# Editing a minibinder against a Mycenaceae reverse transcriptase

Target sequence: MVKTQRHREALNSLLLSTHLLAVEILRYGDHAQPRENDRSKRVCRFCKIDVETPEHALLTCGASPEVVSLRRAFLEKLFIDAPTLRVLMDLLEPIEFFKAIIYERSTIALVAKFAYEVLEVFYETPVVRSAV

Starting binder sequence: SVFRLASRALARFSPDIRELVLRRLRERYERAIAAGDSDDDARRRVIAVMRRIGSAASGGSDDAELPDDFDSFEEFMAYIEEFIAALESQ

A model of the two together, with the target as the first chain:
């Protein structure tokens, strides 16, 4: 059970696609800028190359030293608590591994805290919007 | 055996996750065959992953007992199907 509300809300935002990562937020225009209809252009605000998906932010992006540090600490704890996940991370694609760790009940509180910490780092930087 | 340990390690995950793992193991075998590997070498790639899964769950060193003592492709495939069935029943 995820007892900390901020951690639970962060995890839920990823599960329900109500988060503010570029892959979702750029589907919609705002008052100042049009929507980005080409999913491949909803790029990560840090690396500027890959689509900014939850699995990219949590698991693969190396462009933010703070995110990399958070991820390393998270994975160390995760693999202590559930050693089999180390093998699954090598076997599965990032999106599949993301699914595995959010469905693993014994580590869900750790995953929720990690999700919160990473999203806080991302939300401090504006998304990358293409020029018209 | 390595398969039994791997089966127990995976039983803790949801059926959806177990299905993903099995699909990736089959894809690894099929990709190896398509790339020109012999049946024995393709099977060894899959068995190596199963050994890692079993070893991770036991917290021990690599088990020296490798399923390379299968006598035929049919025996190996029967073992894979049995492994899948064991996972699905848990």
């Amino acid at each position: 059970m995820v007892k900390t509300q901020r951690h639970r809300e962060a995890l839920n935002s990823l599960l329900l696609s109500t988060h503010l990562l570029a892959v979702e937020i750029l589907r919609y225009g705002d008052h100042a800028q049009p929507r980005e209809n080409d999913r491949s252009k909803r790029v990560c605000r840090f690396c500027k190359i890959d689509v900014e998906t939850p699995e990219h932010a949590l698991l693969t992006c190396g462009a933010s030293p703070e995110v990399v540090s958070l991820r390393r600490a998270f994975l160390e704890k995760l693999f202590i608590d559930a050693p089999t996940l180390r093998v699954l991370m090598d076997l599965l694609e990032p999106i599949e591994f993301f699914k595995a760790i959010i469905y693993e009940r014994s580590t869900i509180a750790l995953v929720a805290k990690f999700a919160y910490e990473v999203l806080e780092v991302f939300y401090e930087t504006p998304v990358v919007r293409s020029a018209v | 055996s390595v398969f039994r340990l791997a089966s127990r390690a995976l039983a803790r995950f949801s059926p959806d996750i177990r299905e993903l793992v099995l699909r990736r193991l089959r894809e690894r075998y099929e990709r190896a065959i398509a790339a020109g590997d012999s049946d024995d070498d393709a099977r060894r790639r899959v068995i190596a992953v199963m050994r890692r899964i079993g070893s991770a769950a036991s917290g021990g060193s690599d088990d020296a007992e490798l399923p390379d003592d299968f006598d035929s492709f049919e025996e190996f495939m029967a073992y894979i199907e049995e492994f899948i069935a064991a996972l699905e029943s848990q």

The target was a reverse transcriptase from Mycenaceae, or possibly one domain of it. The site was largely helical, with a nonpolar patch formed by target V87, L88 and L91 and acidic groups at D90 and E96.

The 90-residue binder met this surface mainly through helix 2 (I17, L20, V21, R24 and L25) and helix 3 (V49, R52, I53 and A56). Its R24 and R52 formed salt bridges with target E96 and D90, respectively.

All structures and binding effects described here were computed, and none was measured in an experiment. Each variant was made from the template, the best design up to that point, and compared with it. Edits always refer to the binder.

## V21G

Predicted affinity fell with V21G, in helix 2. The valine had rested against target L88 and L91, and the variant could not be placed reliably on the target. Glycine probably gave up that nonpolar packing and may also have loosened the helix.

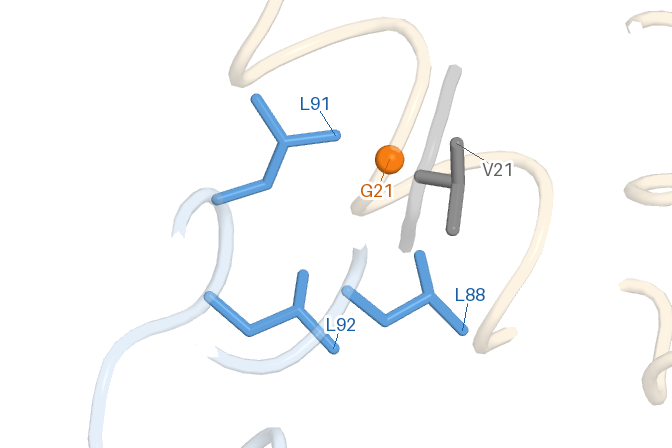
V21G is shown near target L88, L91 and L92, with the old side chain gray, the new residue orange and target residues blue. Here and below, any dashes link polar atoms that lie close in one sampled model; the text counts only contacts that most of the models share.

## I17Q/L20M

The helix 2 pair I17Q/L20M was predicted to diminish binding. In the template, I17 lay against target A100 and L20 against target E96. The variant had no dependable binding geometry, so its contacts offered no explanation.

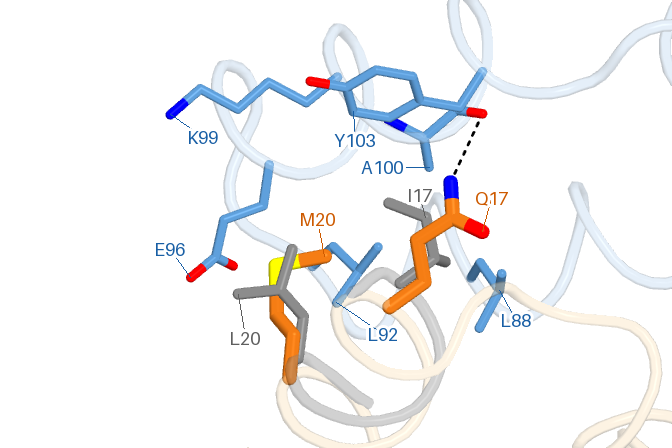
I17Q/L20M is shown with target residues including E96, K99 and A100.

## L20F

With L20F, predicted affinity rose sharply. Phenylalanine kept the leucine's contact with target E96 and also reached K99, suggesting that a broad ring better covered the hydrocarbon stems of these charged residues. Elsewhere, binder R24 gained contact with target L92, while F13 parted from target T84. This variant became the template.

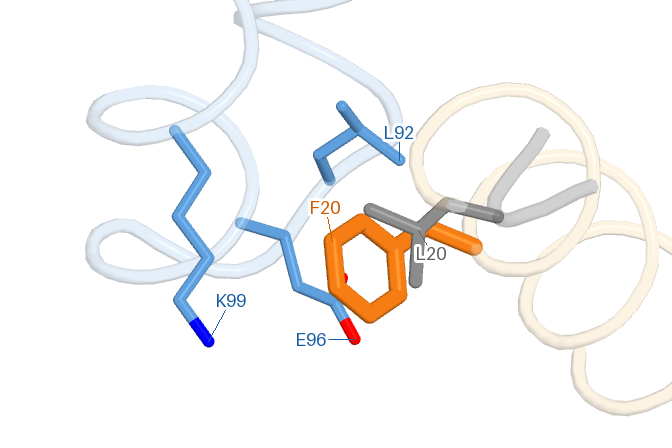
L20F is shown beside target L92, E96 and K99.

## S14F/I17V

S14F/I17V was predicted to be very harmful. Loop residue S14 had only grazed target Y103, whereas I17 had packed against target K99, A100 and Y103. Crowding by the new ring or thinner packing by valine was conceivable, but the variant's placement was too uncertain to tell.

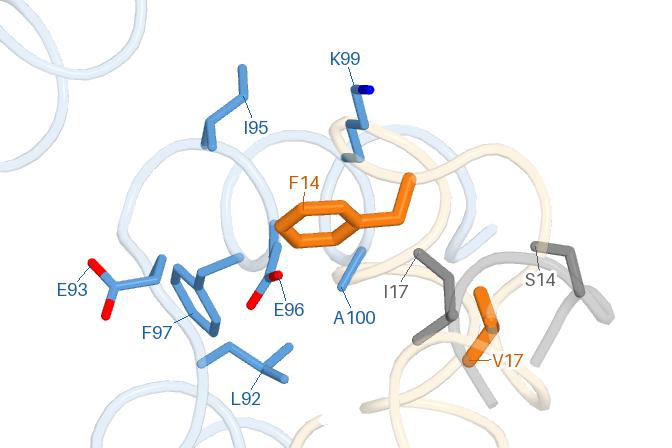
S14F/I17V is laid onto the template's pose, near target residues including E96, K99 and A100.

## D16E/I53L

Together, D16E/I53L were predicted to boost binding. In helix 2, D16 had lacked a stable partner, but the longer glutamate formed a salt bridge with target K99. In helix 3, L53 kept the isoleucine's contact with target V87 and added T84. Either edit could have supplied the gain, and both were carried forward.

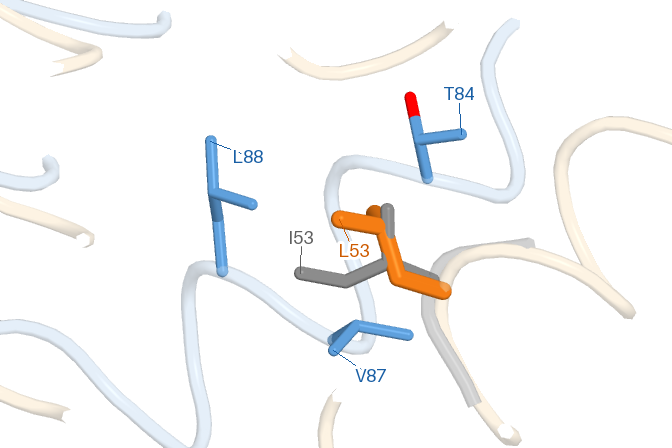
I53L is shown with target T84, V87 and L88.

## E16N/V49P

Predicted affinity dropped with E16N/V49P. The salt bridge to target K99 disappeared, and position 49 went from packing against target L91 to brushing V87, although binder R28 now reached L91. Proline lacks the backbone NH that a helix uses for hydrogen bonding and may have disturbed helix 3, but its effect was not isolated.

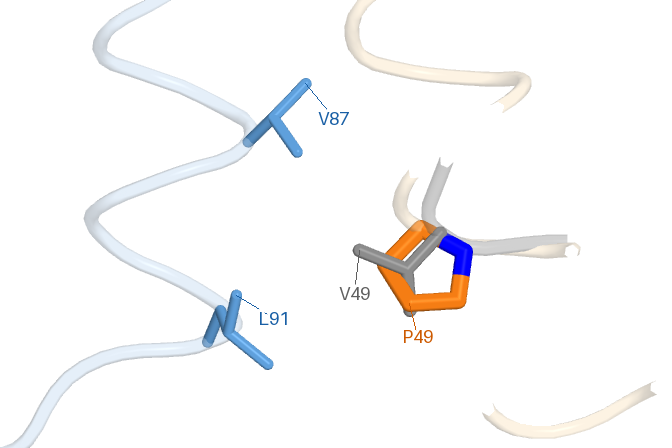
V49P is shown near target V87 and L91.

## F20N/L25W

F20N/L25W brought a steep fall in predicted affinity. N20 still touched target E96 but no longer K99, and W25 met target L91 as the leucine had. Binder I17 also lost target K99, while R23 gained a salt bridge to target E96. Removing the ring at position 20 was a plausible cause, though tryptophan's bulk may have contributed.

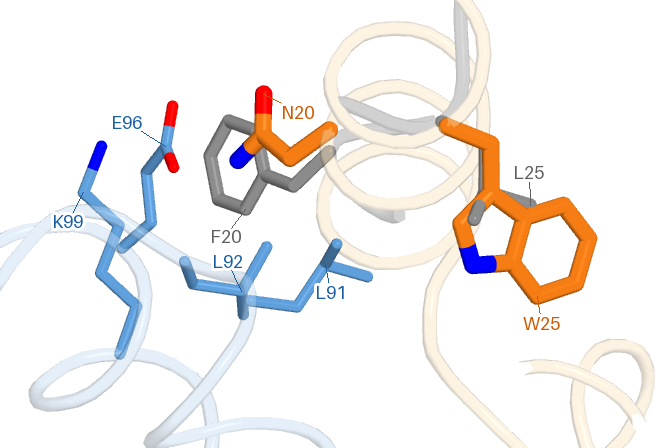
F20N/L25W is shown with target L91, L92, E96 and K99.

## V49I/F76M

The combination V49I/F76M was predicted to be helpful. Position 49 stayed against target L91 with a slightly larger side chain. Binder R28 gained packing against L91 too, along with a hydrogen bond to the backbone of target D90. Position 76, in helix 4, had no lasting target contact before or after, making I49 the likelier, though unproven, contributor. Both edits entered the template.

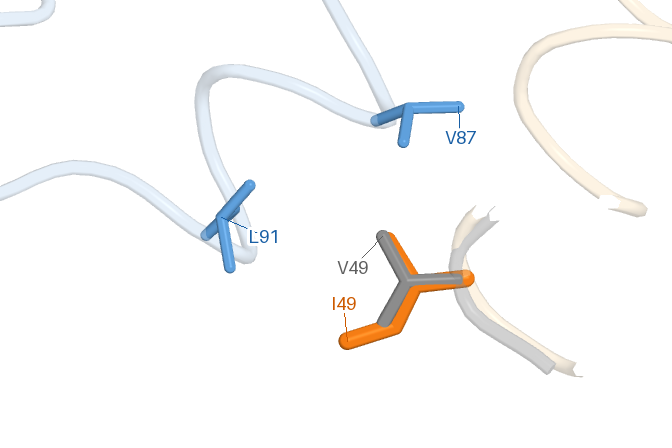
V49I is shown beside target V87 and L91.

## R24Y/R52D

R24Y/R52D was predicted to diminish binding greatly. The new residues still touched target L91 and V87, respectively, but the salt bridges to target E96 and D90 were gone. Contact with target L92 passed from position 24 to F20, binder I17 and F20 lost target K99, and V21 lost target L91. Lost charge pairing probably mattered, especially with an aspartate now near acidic target D90.

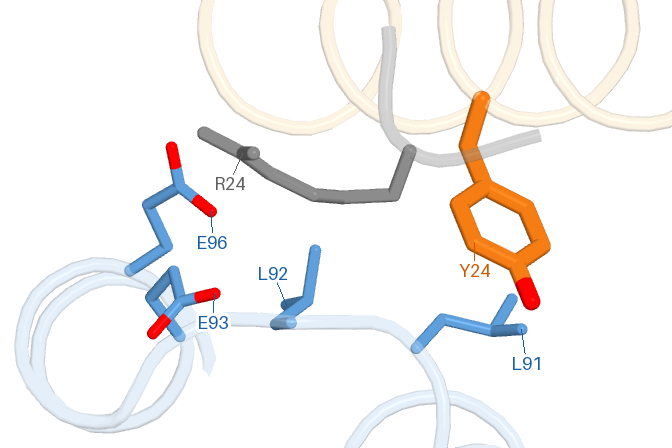
R24Y is shown with target L91, L92, E93 and E96.

## I17T/E82Q

I17T/E82Q was predicted to be harmless, and the template was retained. Threonine kept the contact with target A100 but gave up K99, suggesting some latitude at position 17. Binder position 82, in helix 4, engaged the target in neither form.

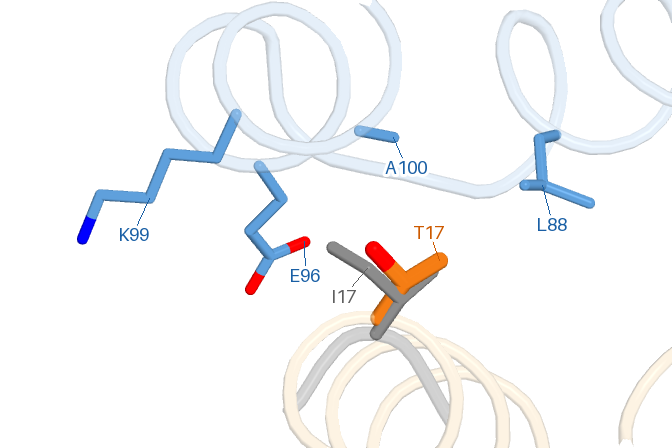
I17T is shown near target L88, E96, K99 and A100.

## V21L

With V21L, predicted affinity fell sharply. Leucine remained against target L88 but exchanged L91 for L92. Since glycine had also fared poorly, this space seemed to need a nonpolar side chain of about valine's size and shape.

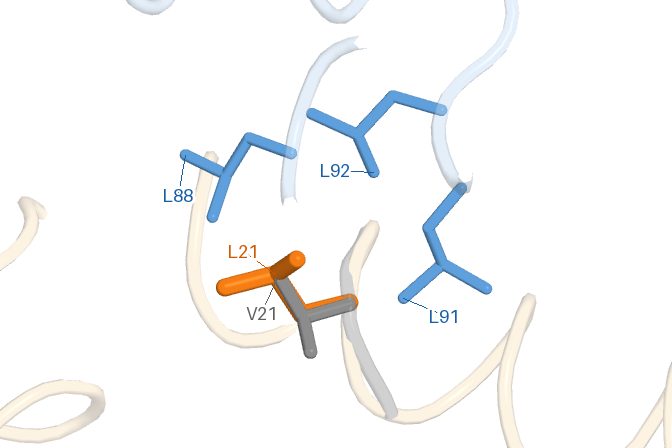
V21L is shown beside target L88, L91 and L92.

## F20H/A56I

The pair F20H/A56I was predicted to be harmful. Histidine retained target E96 but lost K99, while I56, in helix 3, touched target P83 and T84 just as alanine had. The smaller, more polar ring may have packed less well, or isoleucine may have been too bulky.

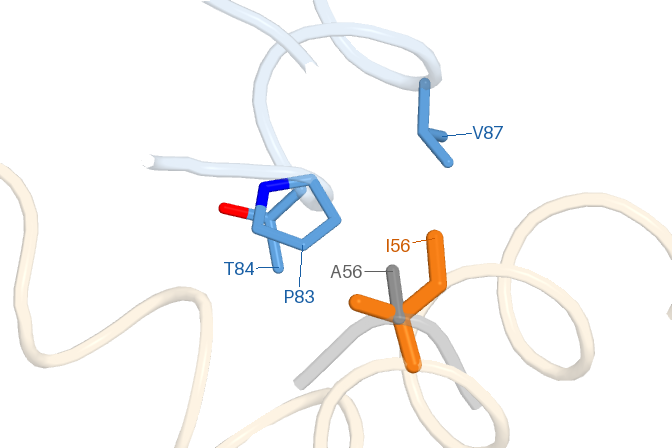
A56I is shown with target P83, T84 and V87.

## F20R/L53Y

A large loss of predicted affinity followed F20R/L53Y. R20 kept target E96 but lost K99, whose positive charge it shared. Y53 added target L88 to T84 and V87, while binder V21 lost L88 and R24 lost target L92. Tyrosine may have displaced its neighbors, though its effect could not be separated from the loss of F20.

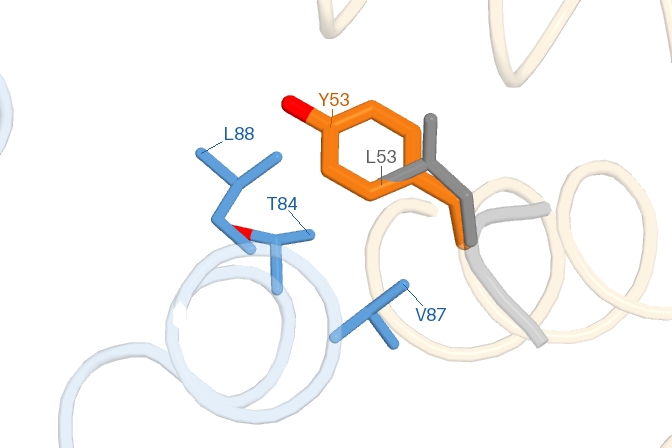
L53Y is shown near target T84, V87 and L88.

## E16V/F20Y

Predicted affinity held steady with E16V/F20Y, and neither edit was kept. V16 could not form the salt bridge to target K99, but Y20 preserved the ring's packing against target E96 and K99 and hydrogen-bonded to the lysine. Either the bridge mattered little or tyrosine compensated for it.

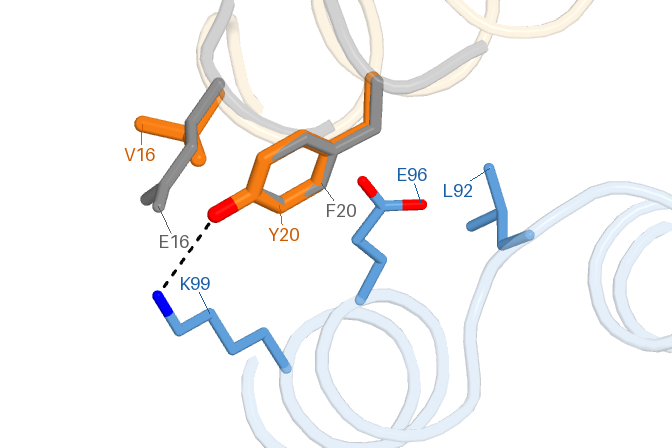
E16V/F20Y is shown with target L92, E96 and K99.

## A86E

A86E left predicted affinity about the same and was not adopted. Neither side chain at this helix 4 position made sustained contact with the target.

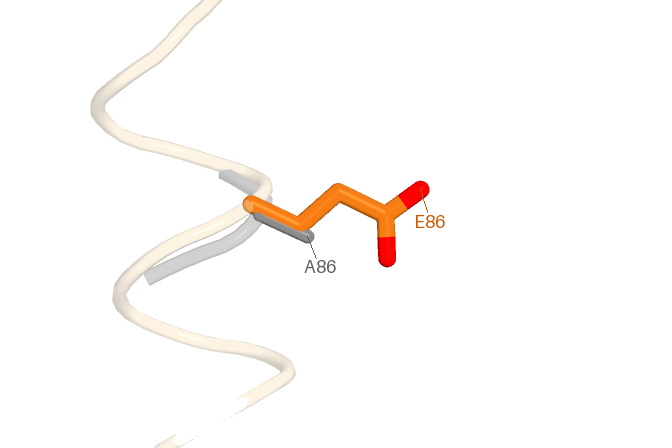
A86E is shown with no target residue close enough to draw.

## L66D

The loop edit L66D was predicted to be harmless. Both leucine and aspartate stayed out of the interface, and the template was unchanged.

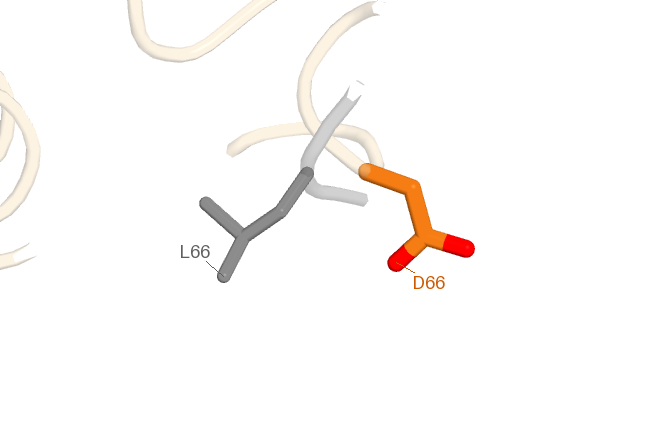
L66D is shown with no target residue in drawing range.

## D37A

Little changed in predicted binding with D37A, which was not carried forward. It removed a charge from a loop position that had no regular target partner before or after.

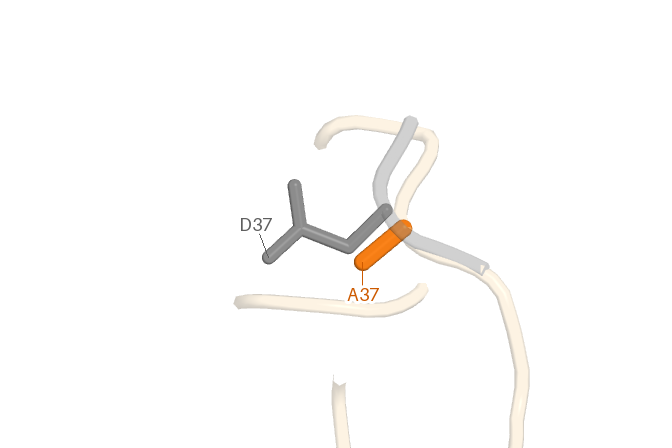
D37A is shown without target residues, none being near enough.

## V2L/E82Q

V2L/E82Q was predicted to be neutral, so the template stood. These binder positions, in helices 1 and 4, formed no persistent target contacts in either design.

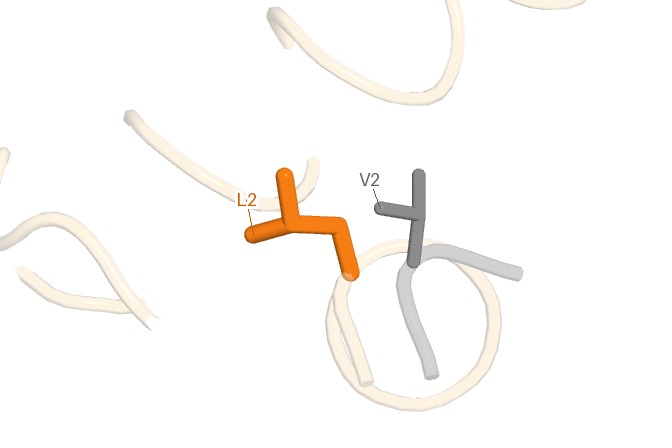
V2L is shown with no target residue nearby.

## F13L/R23Q

With F13L/R23Q, predicted affinity was essentially unchanged, and the edits were not retained. In the loop, L13 lay against target L88 as phenylalanine had, suggesting that a ring was unnecessary there. Q23 lost the arginine's glancing contact with target E96, and binder V21 lost target L88, at no evident net cost.

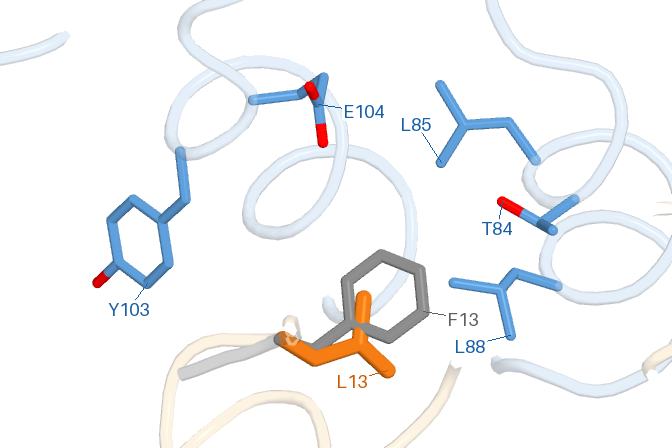
F13L is shown near target T84, L85, L88, Y103 and E104.

## D16E/L20F/V49I/I53L/F76M

The best design carried D16E/L20F/V49I/I53L/F76M. Its predicted binding was far better than that of the starting binder, and its interface was modelled with confidence.

Final binder sequence: SVFRLASRALARFSPEIREFVLRRLRERYERAIAAGDSDDDARRRVIAIMRRLGSAASGGSDDAELPDDFDSFEEMMAYIEEFIAALESQ

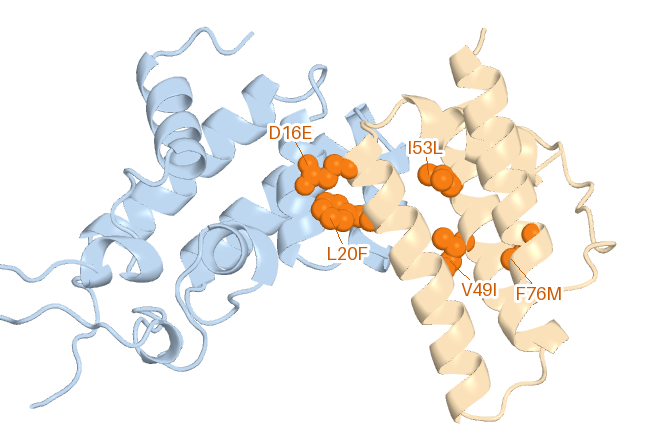
The final complex is shown with the target pale blue, the binder pale orange and side chains that differ from the start as orange spheres.

## What the target wants from a binder

The predictions most clearly favored a large aromatic side chain at binder position 20, lying across target E96 and K99. Phenylalanine gave the only gain traced to a single edit, and tyrosine was tolerated alongside E16V. Variants carrying asparagine, histidine or arginine there all fared worse, although each included another edit.

Over target T84, V87, L88 and L91, the predictions favored closely fitted aliphatic side chains: valine at binder position 21 and, on the evidence of paired edits, isoleucine at 49 and leucine at 53. Around this patch they favored keeping binder R24 and R52 opposite target E96 and D90. The case for glutamate at 16 was less certain, while positions 13 and 17 accepted leucine and threonine, respectively.

The predictions argued against glycine or leucine at 21 and against removing both bridging arginines. More tentatively, they disfavored proline at 49 and added bulk at 14, 25, 53 or 56. Variants edited only outside the interface left predicted binding about where it was.